# Mutating a helical minibinder against an Alcanivorax glutaredoxin domain

A phenylalanine sits on a helix of our target, next to an arginine and near a β-strand. The target is a glutaredoxin domain-containing protein from Alcanivorax, and the binder is an 89-residue, three-helix miniprotein. All structures and outcomes here are model predictions, and real binding may differ.

Target sequence: MKRLVTKWKRWFQGSDSPALGRSPAQQRTLDQAGENLTLFFFPSCPFCRKVLREIEHMQLTIECRNIRQDVGARDALKAGGGRTTVPCLLISEGEQVQWLYESSDIVRFLRAWSASVLSG

Starting binder: SEEEREERRRERLLAEIETLLTMVEALAQISSNKKKIAWLFVELANLEKAIEEKEESAEEAAEELEALEEFLTALMIETAKDRAAKAAQ

The two are predicted to dock like this:
């Protein structure tokens, strides 16, 4: 009983989940595109943890900068985004630079963005 | 009252923004233009927030939303043309 339940959970969790349905080539494409994204956060923030859980669930490779341990990250967020609130996602697509606040918007964005990346 | 009419205008704009966000999410499933998808999503999300926080008038928000809707229309046309070109190969 215990081993069967654990086996089922691994099937539906993380990178082992069939629900993602990604080939290795698709995952490499997504990882490369993820280099254009940076999440600003701090670990004890519940809204940040919501976004981090979604990143893990979707198996995304995104740079995460802790604004309470990295002064450069806090300064970059203030200078670029205009506010030091987190979570905040920096989106750098070529010359296009955007700052997206709000955990629910970031989660919806990541789902739409990843779908578009894989549509290529 | 004027305040009630302004609030109803905001409610309509928010509902329209949510419709457009849903369309962007659907378009993302078939469009490989991640730059334009990202830009449009973020602009709609920021406009939604600005309306919710009353950072601008309903009239100003309506003008911005009209421009974003035009952008979405252009992106849908671009996506349709790209898909038609692929089908012809």
């Amino acid at each position: 009983m215990k081993r069967l339940v654990t086996k089922w959970k691994r099937w539906f969790q993380g990178s082992d989940s069939p629900a993602l349905g990604r080939s290795p080539a698709q995952q490499r494409t997504l990882d490369q595109a993820g280099e254009n994204l940076t999440l600003f956060f701090f670990p004890s923030c519940p809204f940040c943890r919501k976004v981090l859980r979604e990143i893990e669930h979707m198996q995304l490779t995104i740079e995460c900068r802790n604004i309470r341990q990295d002064v450069g990250a806090r300064d970059a967020l203030k200078a670029g985004g205009g506010r030091t609130t987190v979570p905040c996602l920096l989106i750098s697509e070529g010359e296009q630079v955007q700052w997206l606040y709000e955990s629910s918007d970031i989660v919806r964005f990541l789902r739409a963005w990843s779908a578009s990346v894989l549509s290529g | 009252s004027e305040e009630e009419r302004e609030e109803r205008r905001r409610e309509r704009l928010l509902a329209e923004i949510e419709t457009l966000l849903t369309m962007v999410e659907a378009l993302a499933q078939i469009s490989s233009n991640k730059k334009k998808i990202a830009w449009l999503f973020v602009e709609l999300a920021n406009l939604e927030k600005a309306i919710e926080e009353k950072e601008e008038s309903a009239e100003e928000a309506a003008e911005e939303l009209e421009a974003l809707e035009e952008f979405l229309t252009a992106l849908m046309i671009e996506t349709a043309k790209d898909r038609a070109a692929k089908a012809a190969q």

That phenylalanine is target F109, and its neighbor is R108. The binder's first two helices lie against their helix, and the second also reaches the strand carrying target Q96, Q98 and L100. Each step mutates the parent, meaning the best design so far, and is judged against it.

## Step 1: A28L, I37H and F41Y

Problem: Binder A28, in helix 1, touches target A112 and makes backbone hydrogen bonds to S116 and S119. In helix 2, I37 rests on target S116, and F41 on target R108 and F109. Do A28L, I37H and F41Y undermine what the parent does well?

Solution: Yes, severely, in the prediction. No reliable bound arrangement emerges. Extra bulk or polarity may disrupt a close fit, but we cannot blame any single mutation.

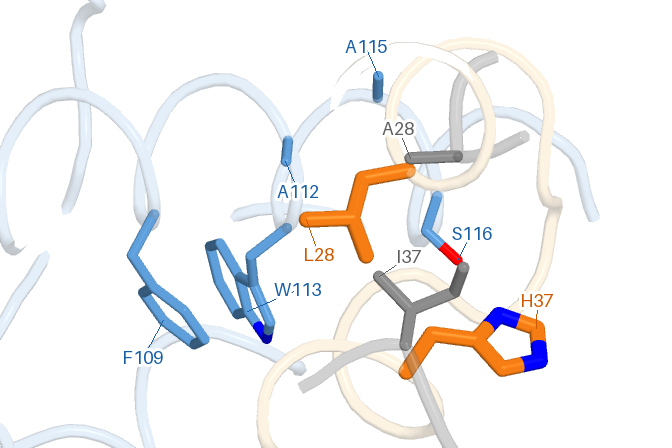
A28L and I37H, laid onto the parent's pose near target F109, A112 and S116, with old side chains gray, new ones orange and target residues blue. Each close-up shows one of several predicted models, with close polar atoms joined by dashes; only those that persist from model to model count as bonds in the text.

## Step 2: T73E

Problem: Binder T73, in helix 3, has no lasting contact with the target. Is the T73E variant going to bind worse?

Solution: No, it is predicted to bind better. E73 packs against target L4 and forms a salt bridge with K7. A longer, acidic side chain plausibly suits this basic N-terminal stretch. T73E is carried forward.

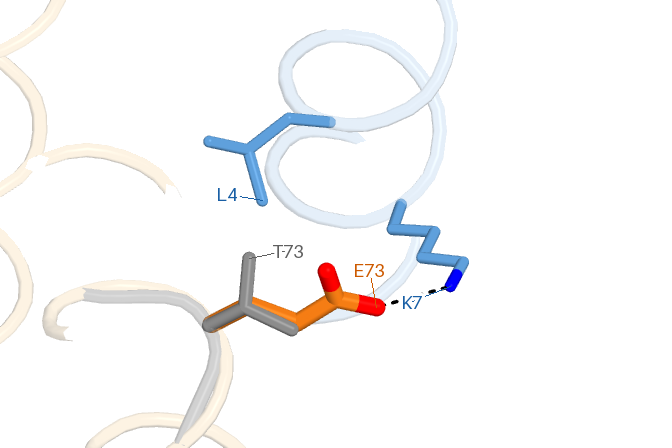
T73E beside target L4 and K7, with the old binder laid onto the new pose.

## Step 3: F41V

Problem: The ring of binder F41 lies against target R108 and F109. Is F41V deleterious to binding?

Solution: Yes, strongly so by prediction, and the model cannot place the binder with confidence. Valine is hydrophobic too, but probably too short to cover both the arginine's flank and the target's ring.

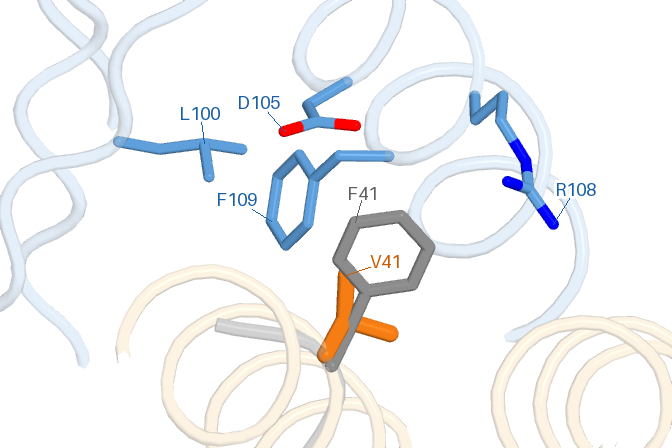
F41V, laid onto the parent's pose near target R108 and F109.

## Step 4: W39T

Problem: Binder W39, in helix 2, lies across target Q96 and Q98, with a backbone hydrogen bond to Q98. Does W39T undermine the parent's hold?

Solution: Yes, the predicted loss is large, and no dependable pose remains. Threonine is short and β-branched, so it may both fall short of the strand and unsettle the binder's helix.

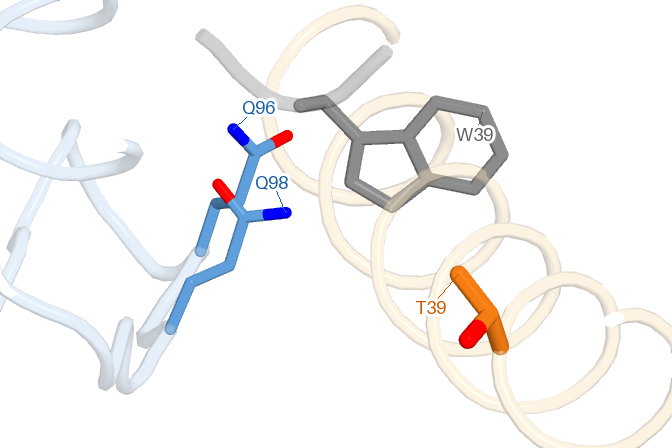
W39T, laid onto the parent's pose beside target Q96 and Q98.

## Step 5: L27A

Problem: Binder L27, in helix 1, leans on target F12. Is the L27A variant going to bind worse?

Solution: No, it is expected to bind about equally. Alanine keeps no regular contact, which suggests that this touch on F12 contributes little. The parent stays.

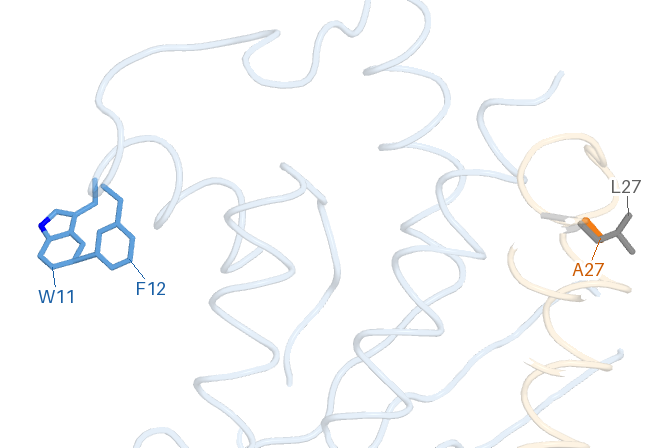
L27A near target W11 and F12.

## Step 6: L27V, S31G and K86R

Problem: Binder L27 meets target F12, loop residue S31 makes a backbone hydrogen bond to target S116, and K86 in helix 3 grazes target S119. Is combining L27V, S31G and K86R deleterious?

Solution: Yes, the computed penalty is large. V27 now meets target W8, G31 bonds to target S119 instead, and R86 finds no consistent partner. Binder A28 and S32 gain contacts with target S116, while binder Q29 loses its bond to S119. Glycine may loosen the loop, but no mutation is isolated here.

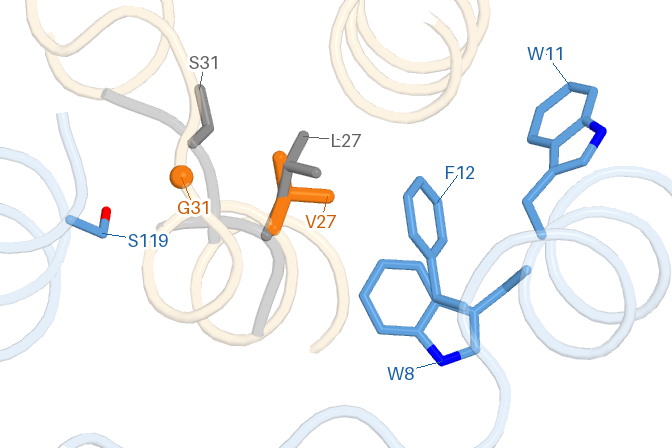
S31G and L27V with target W8, F12 and S119.

## Step 7: N46M

Problem: Binder N46, in helix 2, only brushes target W99. Does N46M undermine the parent's fit?

Solution: Yes, the prediction is far worse, with no trustworthy placement. So light a contact does not explain this. Perhaps the strand's exposed backbone suits a small hydrogen-bonding amide better than a longer, nonpolar chain.

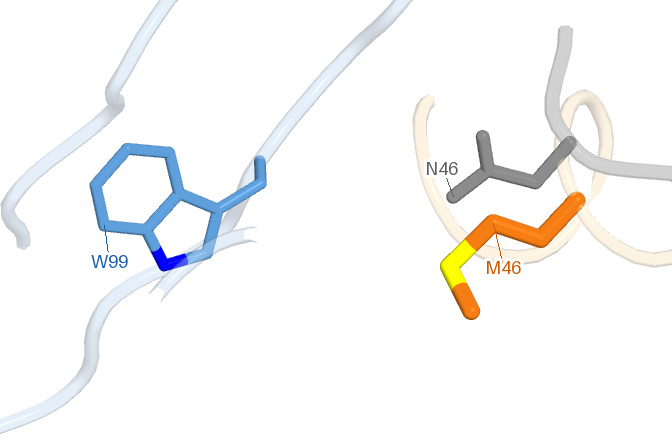
N46M beside target W99.

## Step 8: K35A

Problem: Binder K35, in helix 2, lies along target E93 and Q96, with a backbone hydrogen bond to Q96. Is the K35A variant going to bind worse?

Solution: No, modelled binding is about equal. A35 loses target Q96 but still touches E93, which binder A38 now reaches too. The long lysine seems dispensable, and the parent is unchanged.

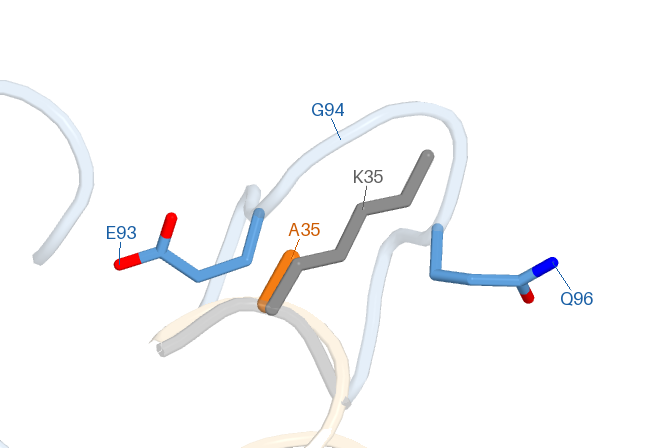
K35A near target E93 and Q96.

## Step 9: K49R

Problem: Binder K49, in helix 2, forms a salt bridge with target E102 but sits near the like-charged target R83. Is K49R deleterious?

Solution: No, it is predicted to be advantageous. Yet R49 holds no stable contact in this model. Both the attraction and the repulsion disappear, so the contacts leave the gain unexplained. K49R joins the parent.

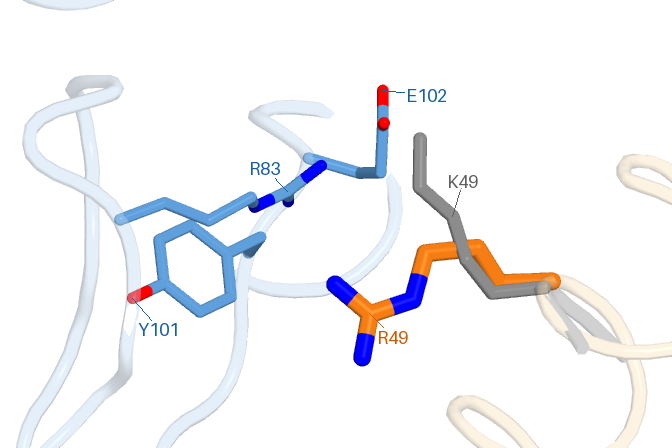
K49R near target R83 and E102.

## Step 10: I30A

Problem: Binder I30, at the end of helix 1, rests against target F12. Does I30A undermine what the parent does well?

Solution: No, it keeps pace in the prediction. A30 just skims target S119, and binder S32 settles against that serine. Binder E16, L20 and M23 lose their contacts with target M1 or L4, again suggesting that nonpolar packing on the N-terminal stretch matters little. We keep the parent.

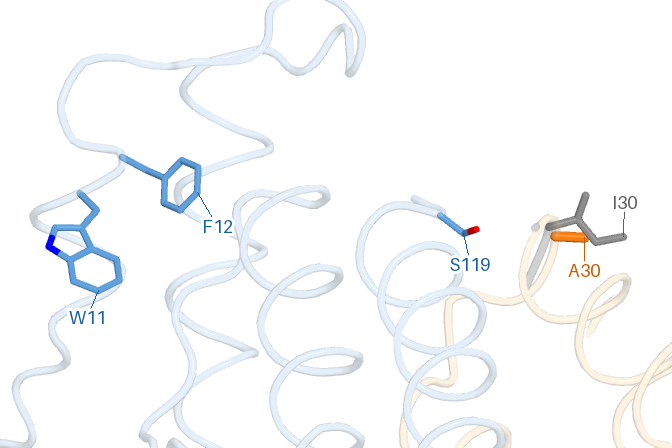
I30A with target F12 and S119.

## Step 11: E53R

Problem: Binder E53, late in helix 2, has no regular partner on the target. Is the E53R variant going to bind worse?

Solution: No, it is expected to bind better. R53 forms a salt bridge with target E102, although it also approaches target R83. Trading a negative charge for a positive one near E102 apparently outweighs that repulsion. E53R is carried forward.

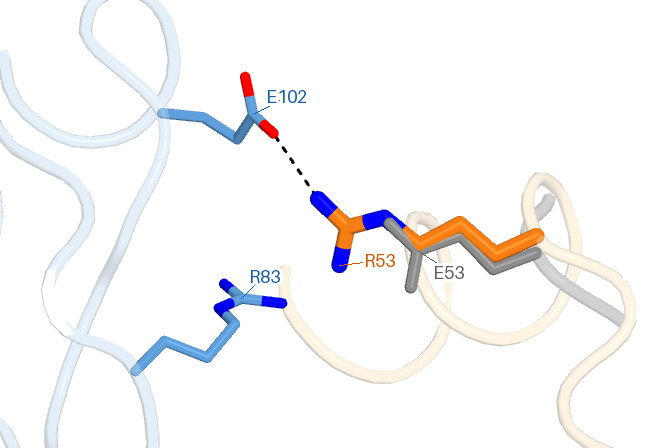
E53R with target R83 and E102.

## Step 12: Q29K

Problem: Binder Q29, in helix 1, makes a backbone hydrogen bond to target S119. Is Q29K deleterious?

Solution: No, its computed effect is neutral. K29 keeps the bond, as we might expect if the side chain plays little part. Binder I30 leaves target F12 and binder E73 loses target K7, with no evident net cost. The parent stays.

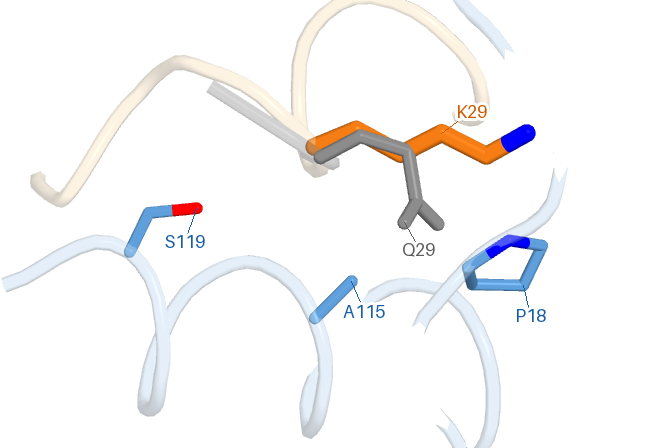
Q29K near target A115 and S119.

## Step 13: V24K, K34E and E69P

Problem: Binder V24, in helix 1, makes no lasting target contact. K34, in helix 2, forms a salt bridge with target E93, a backbone hydrogen bond to S116 and a contact with V117. E69, in helix 3, touches target M1. Do V24K, K34E and E69P undermine the parent?

Solution: Yes, the predicted damage is severe, leaving no credible pose. E34 would face another acid, proline can break a helix, and K24 may disturb the binder's own packing. Any of these could be responsible.

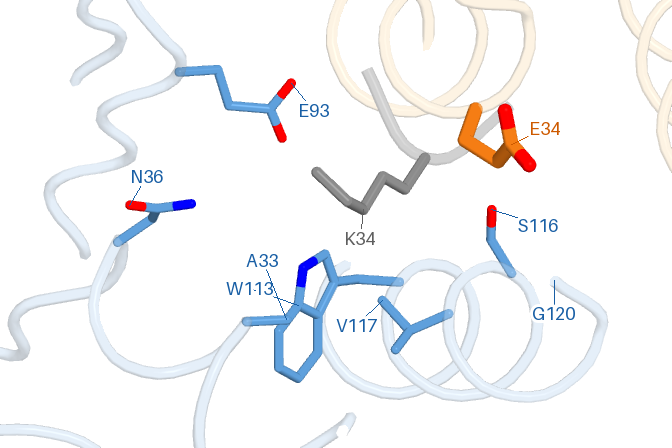
K34E near target E93, S116 and V117.

## Step 14: T19E, W39K and I77K

Problem: Binder T19, in helix 1, grazes target M1 and V5. W39 covers target Q96 and Q98, while I77, in helix 3, has no steady partner. Is the variant with T19E, W39K and I77K going to bind worse?

Solution: No, the model expects better binding. K39 only brushes the two glutamines, and neither E19 nor K77 holds a contact. Binder S32 and K34 gain packing on target S119 and E93, respectively. Binder R49 loses a hydrogen bond it has in the parent to target S104, and binder E73 loses target K7.

These contacts offer no clear explanation, and no single mutation earns the credit. Still, position 39 can do without a ring here, perhaps because lysine is longer and more helix-friendly than threonine. All three mutations are carried forward.

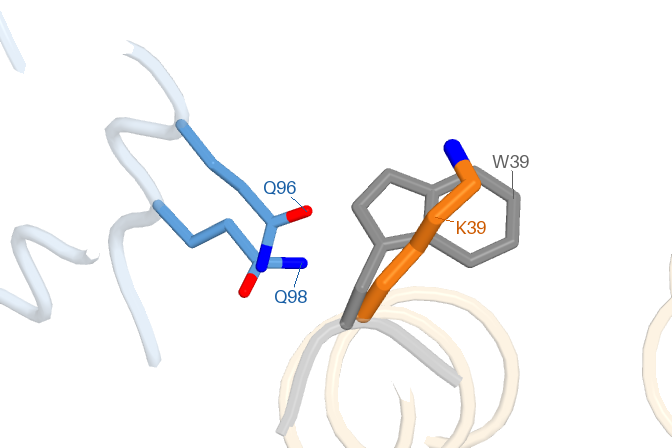
W39K beside target Q96 and Q98.

## Step 15: F41V

Problem: Binder F41 still lies against target R108 and F109, but the parent has changed since step 3. Is F41V deleterious in this background?

Solution: Yes, predicted binding is worse, though less drastically than before. V41 keeps target F109 but loses R108, and binder I37 gains target A112. The improved parent may cushion the loss, yet valine still seems too small. F41 stays.

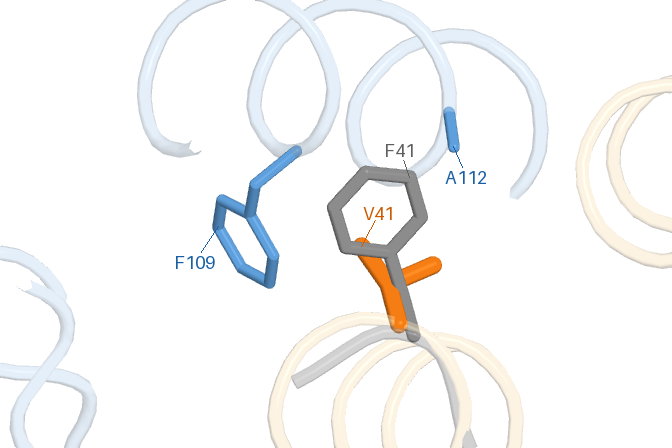
F41V near target F109 and A112, with the old binder laid onto the new pose.

## Step 16: F41D

Problem: Binder F41 spans a charged residue and an aromatic one, target R108 and F109. Does F41D undermine that fit?

Solution: Yes, the predicted loss is large, and no convincing complex forms. Aspartate might pair with R108, but it probably gives up too much nonpolar surface and puts a charge against F109. The parent stays.

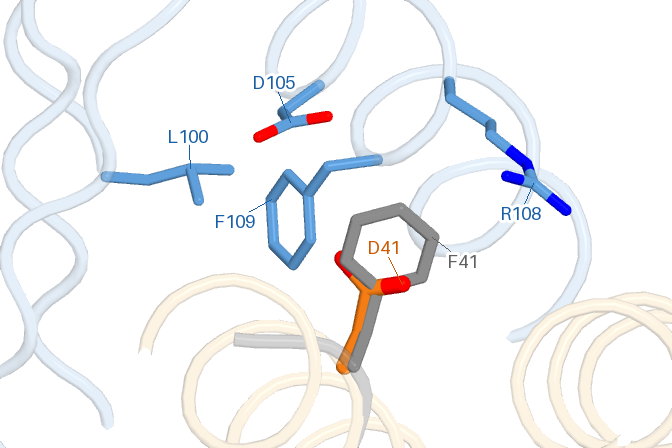
F41D, laid onto the parent's pose near target D105, R108 and F109.

## What the target wants

The best design comes from step 14 and carries T19E, W39K, K49R, E53R, T73E and I77K. It is predicted to bind far better than the start, with a confidently modelled interface.

Final binder: SEEEREERRRERLLAEIEELLTMVEALAQISSNKKKIAKLFVELANLERAIERKEESAEEAAEELEALEEFLEALMKETAKDRAAKAAQ

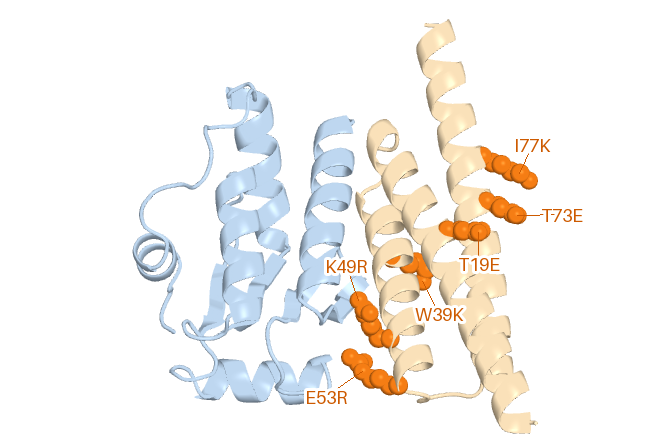
The whole final complex, with the target pale blue, the binder pale orange and side chains that differ from the start as orange spheres.

The predictions favor a nonpolar center, with phenylalanine at binder position 41 against target R108 and F109, and binder A38 and V42 also on F109. Around it, the best model pairs opposite charges: binder E18 and E25 with target R108, binder K34 with target E93, binder R49 with target D105, and binder R53 with target E102. Glutamate is favored at binder position 73, although its bridge to target K7 does not persist.

The model also retains small binder residues, A28 and S31, against target S116, and has binder N46 hydrogen-bonding to the backbone of target W99. Binder positions 27, 30 and 35 each tolerate alanine, and 29 tolerates lysine.

The predictions disfavor valine or aspartate at binder position 41, threonine at 39 and methionine at 46. Enlarging A28, putting glycine at 31 and reversing the charge of K34 also call for caution, though each appears only alongside other mutations.